The target was a DUF370 domain-containing protein from Natranaerobius.

Target sequence: MFVHIGDNIVLPIKEIVGIFDISVLEDKATRDFLKISEEEGFVKNNKYDNRERSFVLTGQNIYFSPITSVTLKKRIEKIYNQQDGDLFEQEEEDEIDNT

Starting antibody Fv, with each chain numbered sequentially: VH: QVQLVQSGAEVKKPGSSVKVSCKASGYTFSVYDMHWVRQAPGQGLEWIGYINILFDKTEYNQKFKDKATITADESTNTAYMELSSLRSEDTAVYYCARFGNAFHYWGQGTLVTVSS VL: DIQMTQSPSTLSASVGDRVTITCSASSSVIILHWYQQKPGKAPKLLIYTVSNLASGVPARFSGSGSGTEFTLTISSLQPDDFATYYCHQSNSLPFTFGQGTKVEVK

Co-folded model of the target and the binder:
């Protein structure tokens, strides 16, 4: 099972360790982790184009996404719960408040 | 309160350099990108470039790639833009602006005058 | 690069008028903003992402549009609204601004 995280990137869901909203950068430990990860080459497909809304942690890499963590989590949940009777789930688009 | 306070006006000769500062307060400096925008006298706004402070990555408008150098100092919460090889057409007001989903916060502007 | 073209360049209006400013993009954009600027002052955000009113901006300002065509509307012009207005796309780098629309006293 795979999830599309934007920018033409598709990830195996079983490889996903966590999905984090960009607002977690307010935490210093998270900033330090991401700085080290970038220096070590574990950050993939970051365009540095001011569109980043979340990042996805896998066992090997970190992927930045223009899609909010809430929307990504809902996409994954929908994929696991895709059955004939699962008709009521609606995809929600979130905006990150950067003010 | 988010504030961006820029350095004062500069008068420069052609061929010299200038470094404009933008001191930020009221928010976590490294979380938001800092952009620079210029406005020549009587003209519109031109985007120069920005720095992603967390990763120390810059991107520039092609027009300014050999003119401007954008840096930041996290220890002082200050972004900088250096303009090199100044010419009279570089005379403008230069703004820093914090980007989130738009430019919600702007510095007061720094007038750089280049005259022979 | 995405070119942003505003119309008109200058607009003469009276207090109470409905004012409409247009911004045309050379290719499709989703993320477009509007700023107000008065002489000697930094730009001030009015509308972000097409139609969202920025904090502290009066309700007489509104934005609309999609694709390549966008409008800023002032429903009843006030004395404080005589200024220059800029559209701005942040859909892709480089960021680009329209050339500006000056709204002046008739």
């Amino acid at each position: 099972m795979f999830v599309h995280i934007g920018d033409n990137i598709v990830l195996p869901i079983k490889e996903i360790v966590g999905i984090f909203d960009i607002s977690v950068l307010e935490d210093k430990a998270t900033r330090d982790f991401l700085k080290i990860s970038e220096e070590e080459g574990f950050v993939k497909n970051n365009k540095y184009d001011n569109r980043e809304r979340s990042f996805v942690l896998t066992g090997q890499n970190i992927y930045f996404s223009p899609i909010t963590s809430v929307t990504l989590k809902k996409r994954i949940e929908k994929i696991y719960n895709q059955q004939d009777g699962d008709l009521f789930e609606q995809e929600e688009e979130d905006e990150i408040d950067n003010t | 309160q988010v504030q961006l306070v820029q350095s004062g006006a500069e008068v420069k000769k052609p061929g010299s350099s200038v470094k404009v500062s933008c001191k930020a307060s009221g928010y976590t400096f490294s979380v938001y990108d800092m952009h620079w925008v210029r406005q020549a006298p009587g003209q519109g706004l031109e985007w120069i470039g920005y720095i992603n402070i967390l990763f120390d990555k810059t991107e520039y408008n092609q027009k300014f790639k050999d003119k401007a150098t954008i840096t930041a100092d996290e220890s002082t919460n200050t972004a900088y833009m250096e303009l090199s090889s100044l010419r009279s057409e570089d005379t403008a007001v230069y703004y820093c602006a914090r980007f989130g989903n738009a430019f919600h916060y702007w510095g007061q502007g720094t007038l750089v005058t280049v005259s022979s | 690069d995405i070119q942003m073209t505003q119309s008109p360049s200058t607009l003469s209006a009276s207090v109470g008028d409905r004012v409409t400013i247009t911004c045309s993009a050379s290719s499709s954009v989703i993320i477009l903003h509007w700023y107000q600027q008065k002489p000697g002052k930094a730009p001030k955000l009015l509308i972000y992402t097409v139609s969202n009113l920025a904090s502290g901006v009066p309700a007489r300002f509104s934005g609309s549009g999609s694709g390549t065509e966008f409008t800023l509307t002032i429903s009843s012009l006030q004395p404080d609204d005589f200024a220059t207005y800029y559209c701005h796309q942040s859909n892709s780098l480089p960021f680009t601004f329209g050339q500006g629309t000056k709204v002046e006293v008739k």

All structures and outcomes here are computed predictions, and none has been checked by experiment.

The first mutant combined H:V31I in CDR-H1 with L:I31Y in CDR-L1 (H: and L: mark the antibody's heavy and light chains; residues without a prefix are the target's). H:V31 lay against L25 and E26, while L:I31 had no stable contact. The pair ranked better and was kept. H:I31 still met L25, L:Y31 rested against R51, and the backbone of L:S90 gained a hydrogen bond to R51, although contacts with N50 thinned. An aromatic ring suits arginine's flat, charged end, but either substitution could have brought the gain.

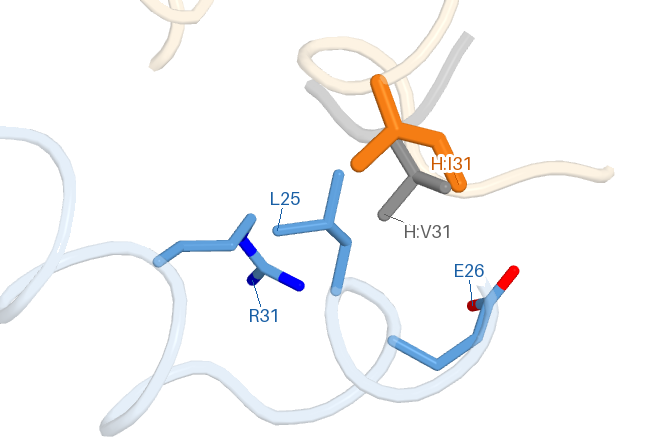
H:V31I near L25, E26 and R31, with the old side chain gray, the new one orange and target residues blue. Here and below, any dashes link polar atoms that lie close in one sampled model; the description keeps to bonds found in a majority of the models.

H:F55M and L:S90T came next. H:F55 in CDR-H2 nestled among L34, E38, Y48 and F64, and L:S90 in CDR-L3 bonded to R51 through its backbone. This mutant ranked far worse, with no reliable placement on the target. Flexible methionine may have been a poor replacement for a ring among these largely hydrophobic neighbors, though the threonine could also have contributed.

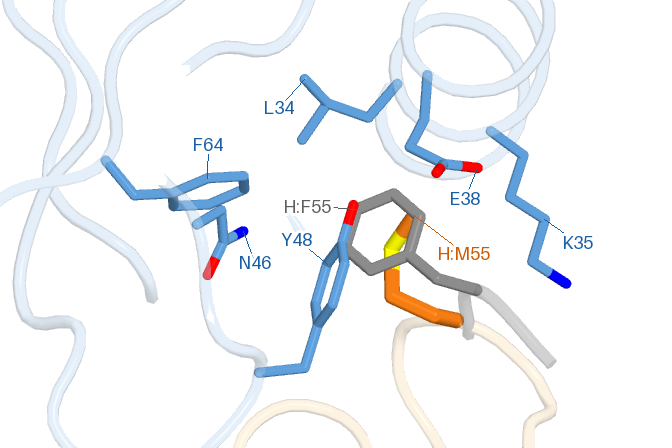
H:F55M with L34, K35, E38, N46, Y48 and F64.

H:N52 in CDR-H2 touched Y48, and H:H104 in CDR-H3 touched T99. Introducing H:N52Y and H:H104N left the ranking about the same, and neither was kept. The tyrosine stayed against Y48, while H:N104 made no lasting contact. H:N101 gained a hydrogen bond to R53 and H:L54 lost L25, changes that may have offset each other.

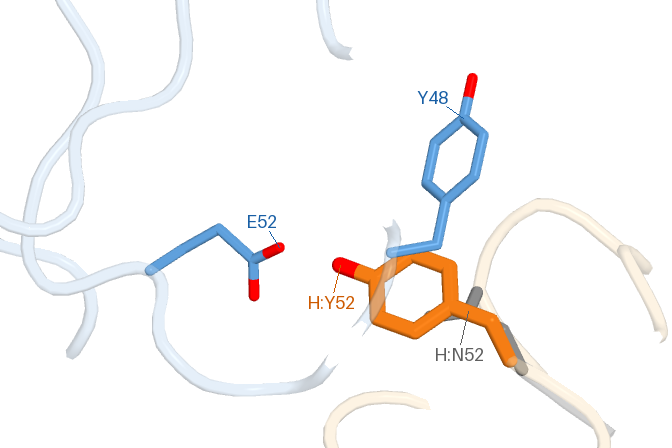
H:N52Y beside Y48 and E52.

H:I53T changed a CDR-H2 residue that had no consistent contact with the target. It ranked far worse, and the complex could not be modelled with confidence. Contacts do not explain this; the isoleucine may have supported the loop carrying H:L54 and H:F55.

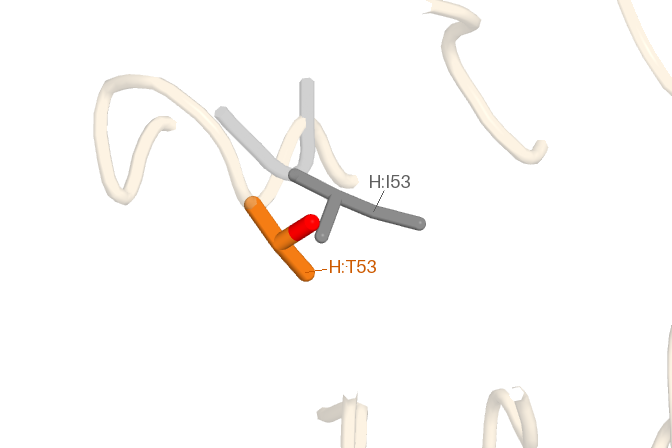
H:I53T, with no target residue near enough to draw.

Another mutant paired H:L54I with H:N101Q. H:L54 lay against L25, R31 and K35, while H:N101 in CDR-H3 touched D97 and hydrogen-bonded to its backbone. Despite their conservative chemistry, the substitutions ranked far worse and left the binding geometry uncertain. Isoleucine branches closer to the backbone and glutamine reaches farther, so either might have spoiled a close fit.

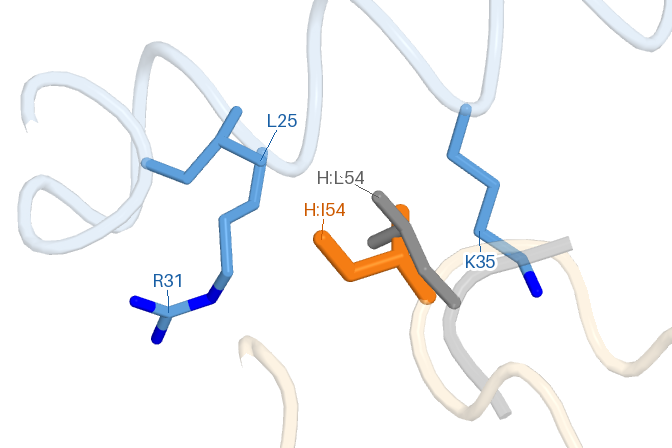
H:L54I with L25, R31 and K35.

H:K57T replaced a CDR-H2 lysine that formed a salt bridge with E38 and leaned on Y48. The mutant ranked worse. Threonine held neither contact, probably because it is short and uncharged. Hydrogen bonds from H:Y50 to Y48 and from L:S90 to R51 also disappeared, although H:I31 picked up R31.

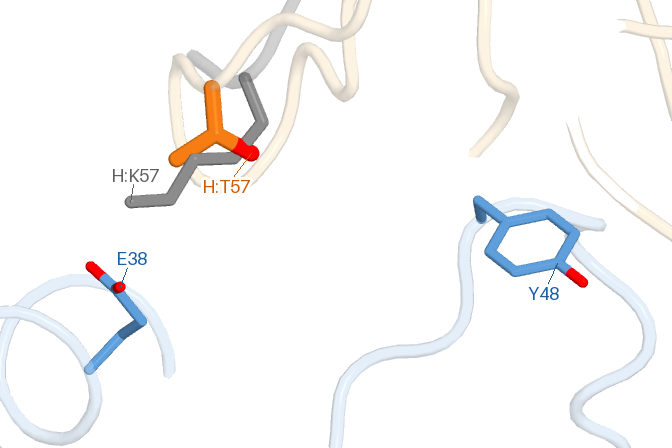
H:K57T near E38 and Y48.

H:T28Y and H:F55D altered the CDR-H1 threonine that hydrogen-bonded to E26 and the ring seated among L34, E38, Y48 and F64. Together they ranked far worse, and no dependable complex emerged. Aspartate would put a negative charge beside E38 and give up the ring's hydrophobic surface, a plausible cause that was not separated from the tyrosine's effect.

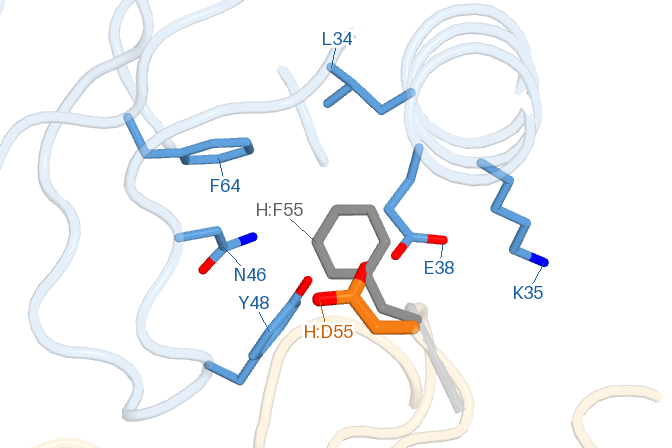
H:F55D overlaid on the earlier design's pose, with L34, K35, E38, N46, Y48 and F64.

H:S30Y was tested with H:L54D. The CDR-H1 serine only grazed R31, whereas the leucine contacted L25, R31 and K35. The result ranked far worse and had no well-defined position on the target. Although R31 and K35 are positively charged, this patch may need leucine's shape against their hydrocarbon stems more than an opposite charge. The bulky tyrosine could also have interfered.

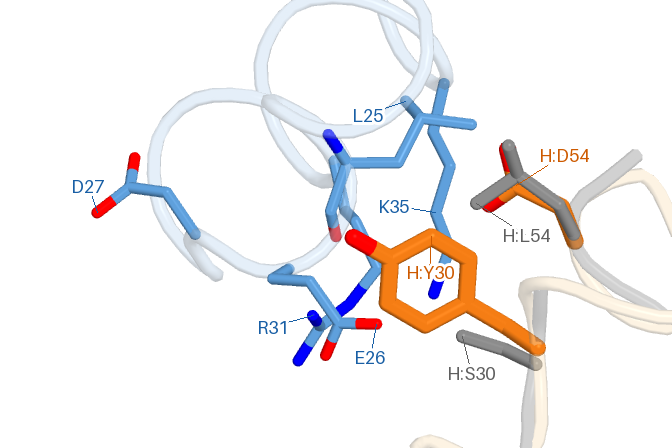
H:L54D and H:S30Y overlaid on the earlier design's pose, with L25, E26, D27, R31 and K35.

H:Y32 in CDR-H1 brushed N50 and T99. With H:Y32R, the ranking hardly moved, and the substitution was dropped. The arginine hydrogen-bonded to the backbone of D97, while H:R98 and H:N101 bonded to the backbones of T99 and N98. These residues lie at the target's acidic C-terminal end, which may be too mobile to reward extra bonds.

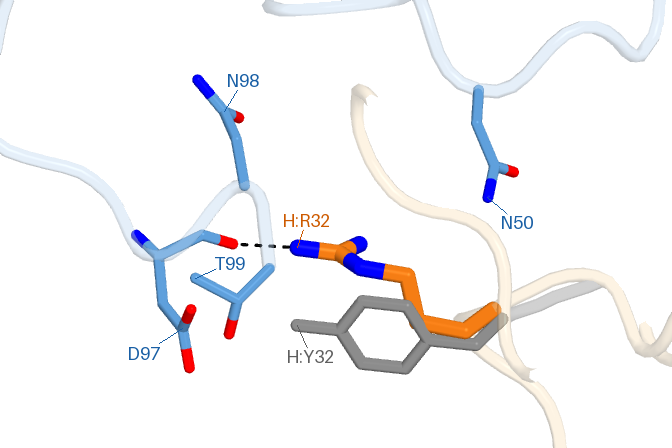
H:Y32R with N50, D97, N98 and T99.

H:D33N changed a CDR-H1 aspartate that sat against N50 and bonded to it through its backbone. This mutant ranked far better and became the best design so far. Asparagine kept those contacts and added side-chain hydrogen bonds to N50 and the backbone of Y48. The backbone of H:I31 also bonded to N50, and H:Y50 settled against Y48. The likely reason is that an amide can donate hydrogen bonds, which a charged carboxylate cannot. Removing a negative charge near D49 may have helped too.

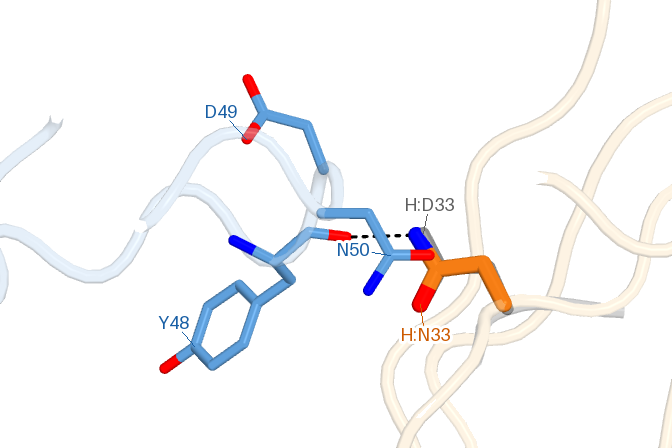
H:D33N beside Y48, D49 and N50.

On this background H:N52Y was tried again, now with L:N91Q in CDR-L3. H:N52 touched Y48, and L:N91 made only glancing contact with R51. The combination ranked far worse. The tyrosine still met Y48, the backbone of L:Q91 bonded to R51, and H:F55 reached K35, while H:I31 lost E26. These shifts hardly explain the drop. Since H:N52Y had appeared in a neutral pair earlier, its new partner or the changed background may have mattered.

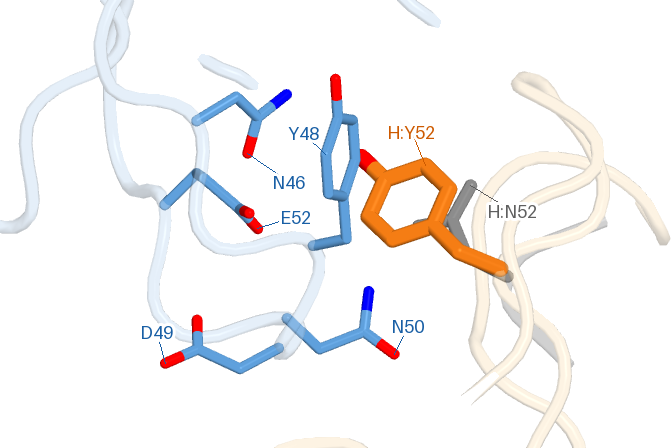
H:N52Y with N46, Y48, D49, N50 and E52.

H:I31Y and H:Y32L changed adjacent CDR-H1 residues. The isoleucine contacted L25 and E26 and bonded to N50 through its backbone, while the tyrosine skimmed N50. The mutant ranked far worse, and its docking was unresolved. A ring at H:31 may have crowded the helix bearing L25, or the leucine may have unsettled the loop.

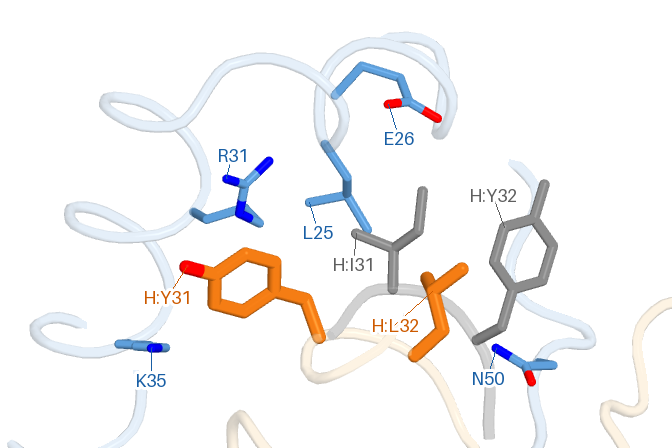
H:I31Y and H:Y32L overlaid on the earlier design's pose, with L25, E26, R31, K35 and N50.

H:Y50W was combined with H:G100H. H:Y50 in CDR-H2 lay against Y48 and hydrogen-bonded to its backbone; H:G100 in CDR-H3 had faint contact with N50. The pair ranked better and was carried forward. Tryptophan spread across Y48 and D49, and H:N52 now supplied a bond to the Y48 backbone. H:H100 made no persistent contact, so the broader ring is the more visible explanation, though an indirect effect of histidine remains possible.

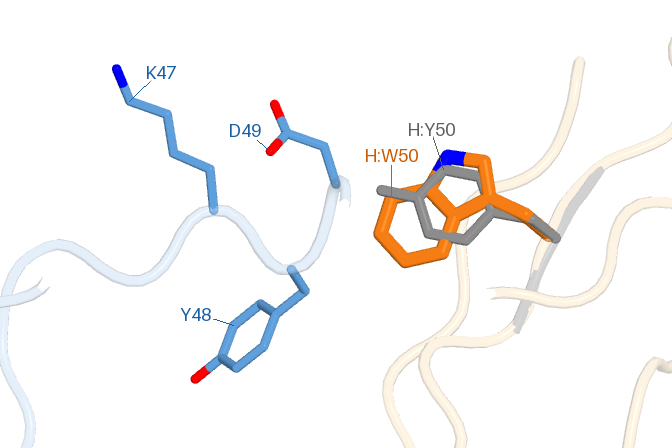
H:Y50W near K47, Y48 and D49.

In the light chain, L:Y31W enlarged the ring against R51, and L:F95D replaced a CDR-L3 residue with no regular target contact. This mutant ranked about level with the best design so far and was not adopted. Tryptophan retained R51, aspartate found no partner, and H:F99 regained N50. Either ring appeared able to serve the arginine.

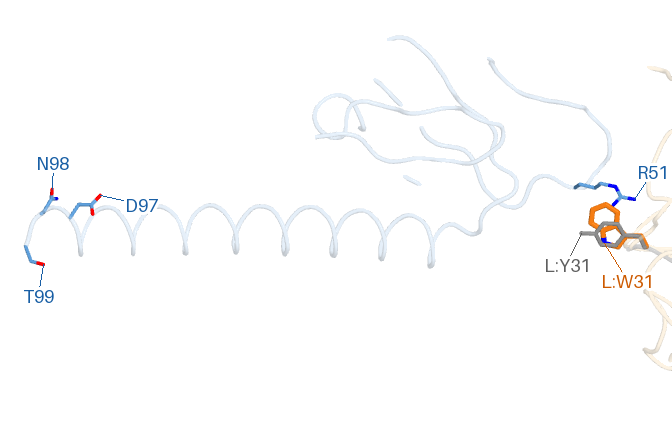
L:Y31W with R51, D97, N98 and T99.

H:L54Y and L:S90W put large aromatics in place of the leucine against L25, R31 and K35 and the serine whose backbone bonded to R51. They ranked far worse. H:Y54 kept L25 and hydrogen-bonded to E52 but lost R31 and K35, and the salt bridge from framework residue H:E74 to K35 vanished. L:W90 kept the backbone bond and lay against R51, while H:S30 bonded to R31 and H:F55 reached N46. The new contacts apparently did not make up for the disruption around K35.

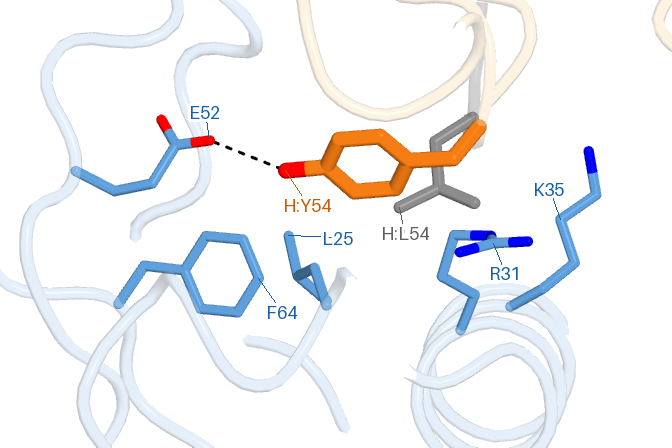
H:L54Y with L25, R31, K35, E52 and F64.

H:T28L and H:I31F replaced the threonine bonded to E26 and the isoleucine that by then touched L25, E26 and R31, with its backbone bonded to N50. The ranking was far worse. Leucine met R31 but could not hydrogen-bond to E26. Phenylalanine kept L25 and the backbone bond but lost E26 and R31, and H:N33 lost its side-chain bond to N50. The missing hydroxyl, the added bulk or both probably disturbed the fit of CDR-H1.

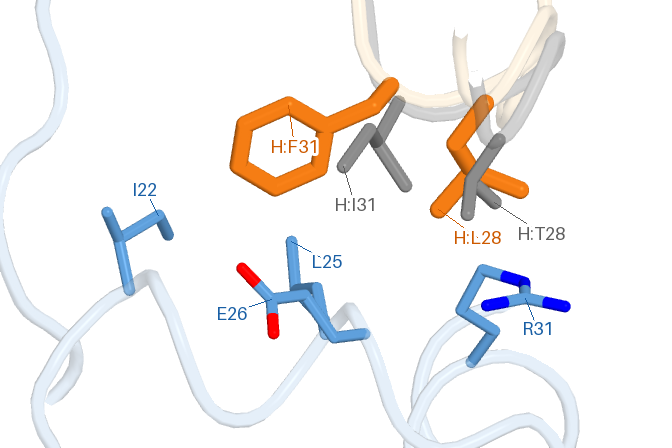
H:I31F and H:T28L near I22, L25, E26 and R31.

The best design overall carried H:V31I, H:D33N, H:Y50W, H:G100H and L:I31Y. It ranked far better than the starting antibody, and its interface was predicted with confidence.

Final sequence: VH: QVQLVQSGAEVKKPGSSVKVSCKASGYTFSIYNMHWVRQAPGQGLEWIGWINILFDKTEYNQKFKDKATITADESTNTAYMELSSLRSEDTAVYYCARFHNAFHYWGQGTLVTVSS VL: DIQMTQSPSTLSASVGDRVTITCSASSSVIYLHWYQQKPGKAPKLLIYTVSNLASGVPARFSGSGSGTEFTLTISSLQPDDFATYYCHQSNSLPFTFGQGTKVEVK

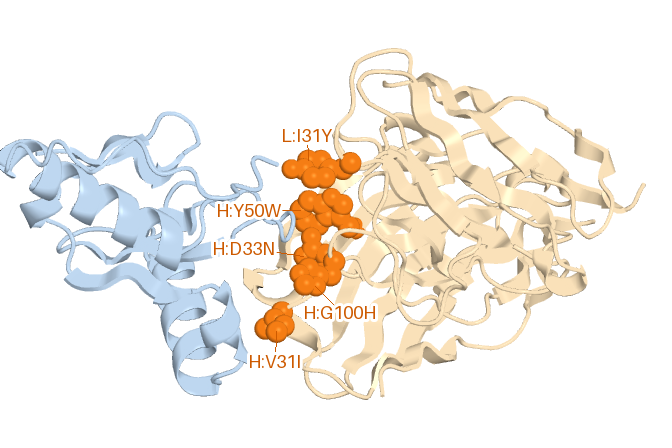
The whole final complex, with the target pale blue, the antibody pale orange and side chains that differ from the start as orange spheres.

The predictions favor a binder that grips both the target's loop from Y48 to R51 and the neighboring helical surface. For the loop, the clearest preference is a neutral amide at H:33, bonding to N50 and the Y48 backbone. Around it, the favored design has a broad aromatic at H:50, asparagine at H:52, lysine at H:57 alongside Y48, and an aromatic at L:31 against R51, which also bonds to the backbone of L:S90.

Against the helices, the predictions favor a small hydroxyl side chain at H:28 for E26, compact aliphatic residues at H:31 and H:54 around L25 and R31, phenylalanine at H:55 among L34, E38, Y48 and F64, and an acid at H:74 for K35. They argue against rings at H:31, threonine at H:53 or H:57, and replacing H:L54 or H:F55, although the evidence at H:31, H:54 and H:55 came from paired substitutions. Extra hydrogen bonds to the target's C-terminal end brought no predicted advantage.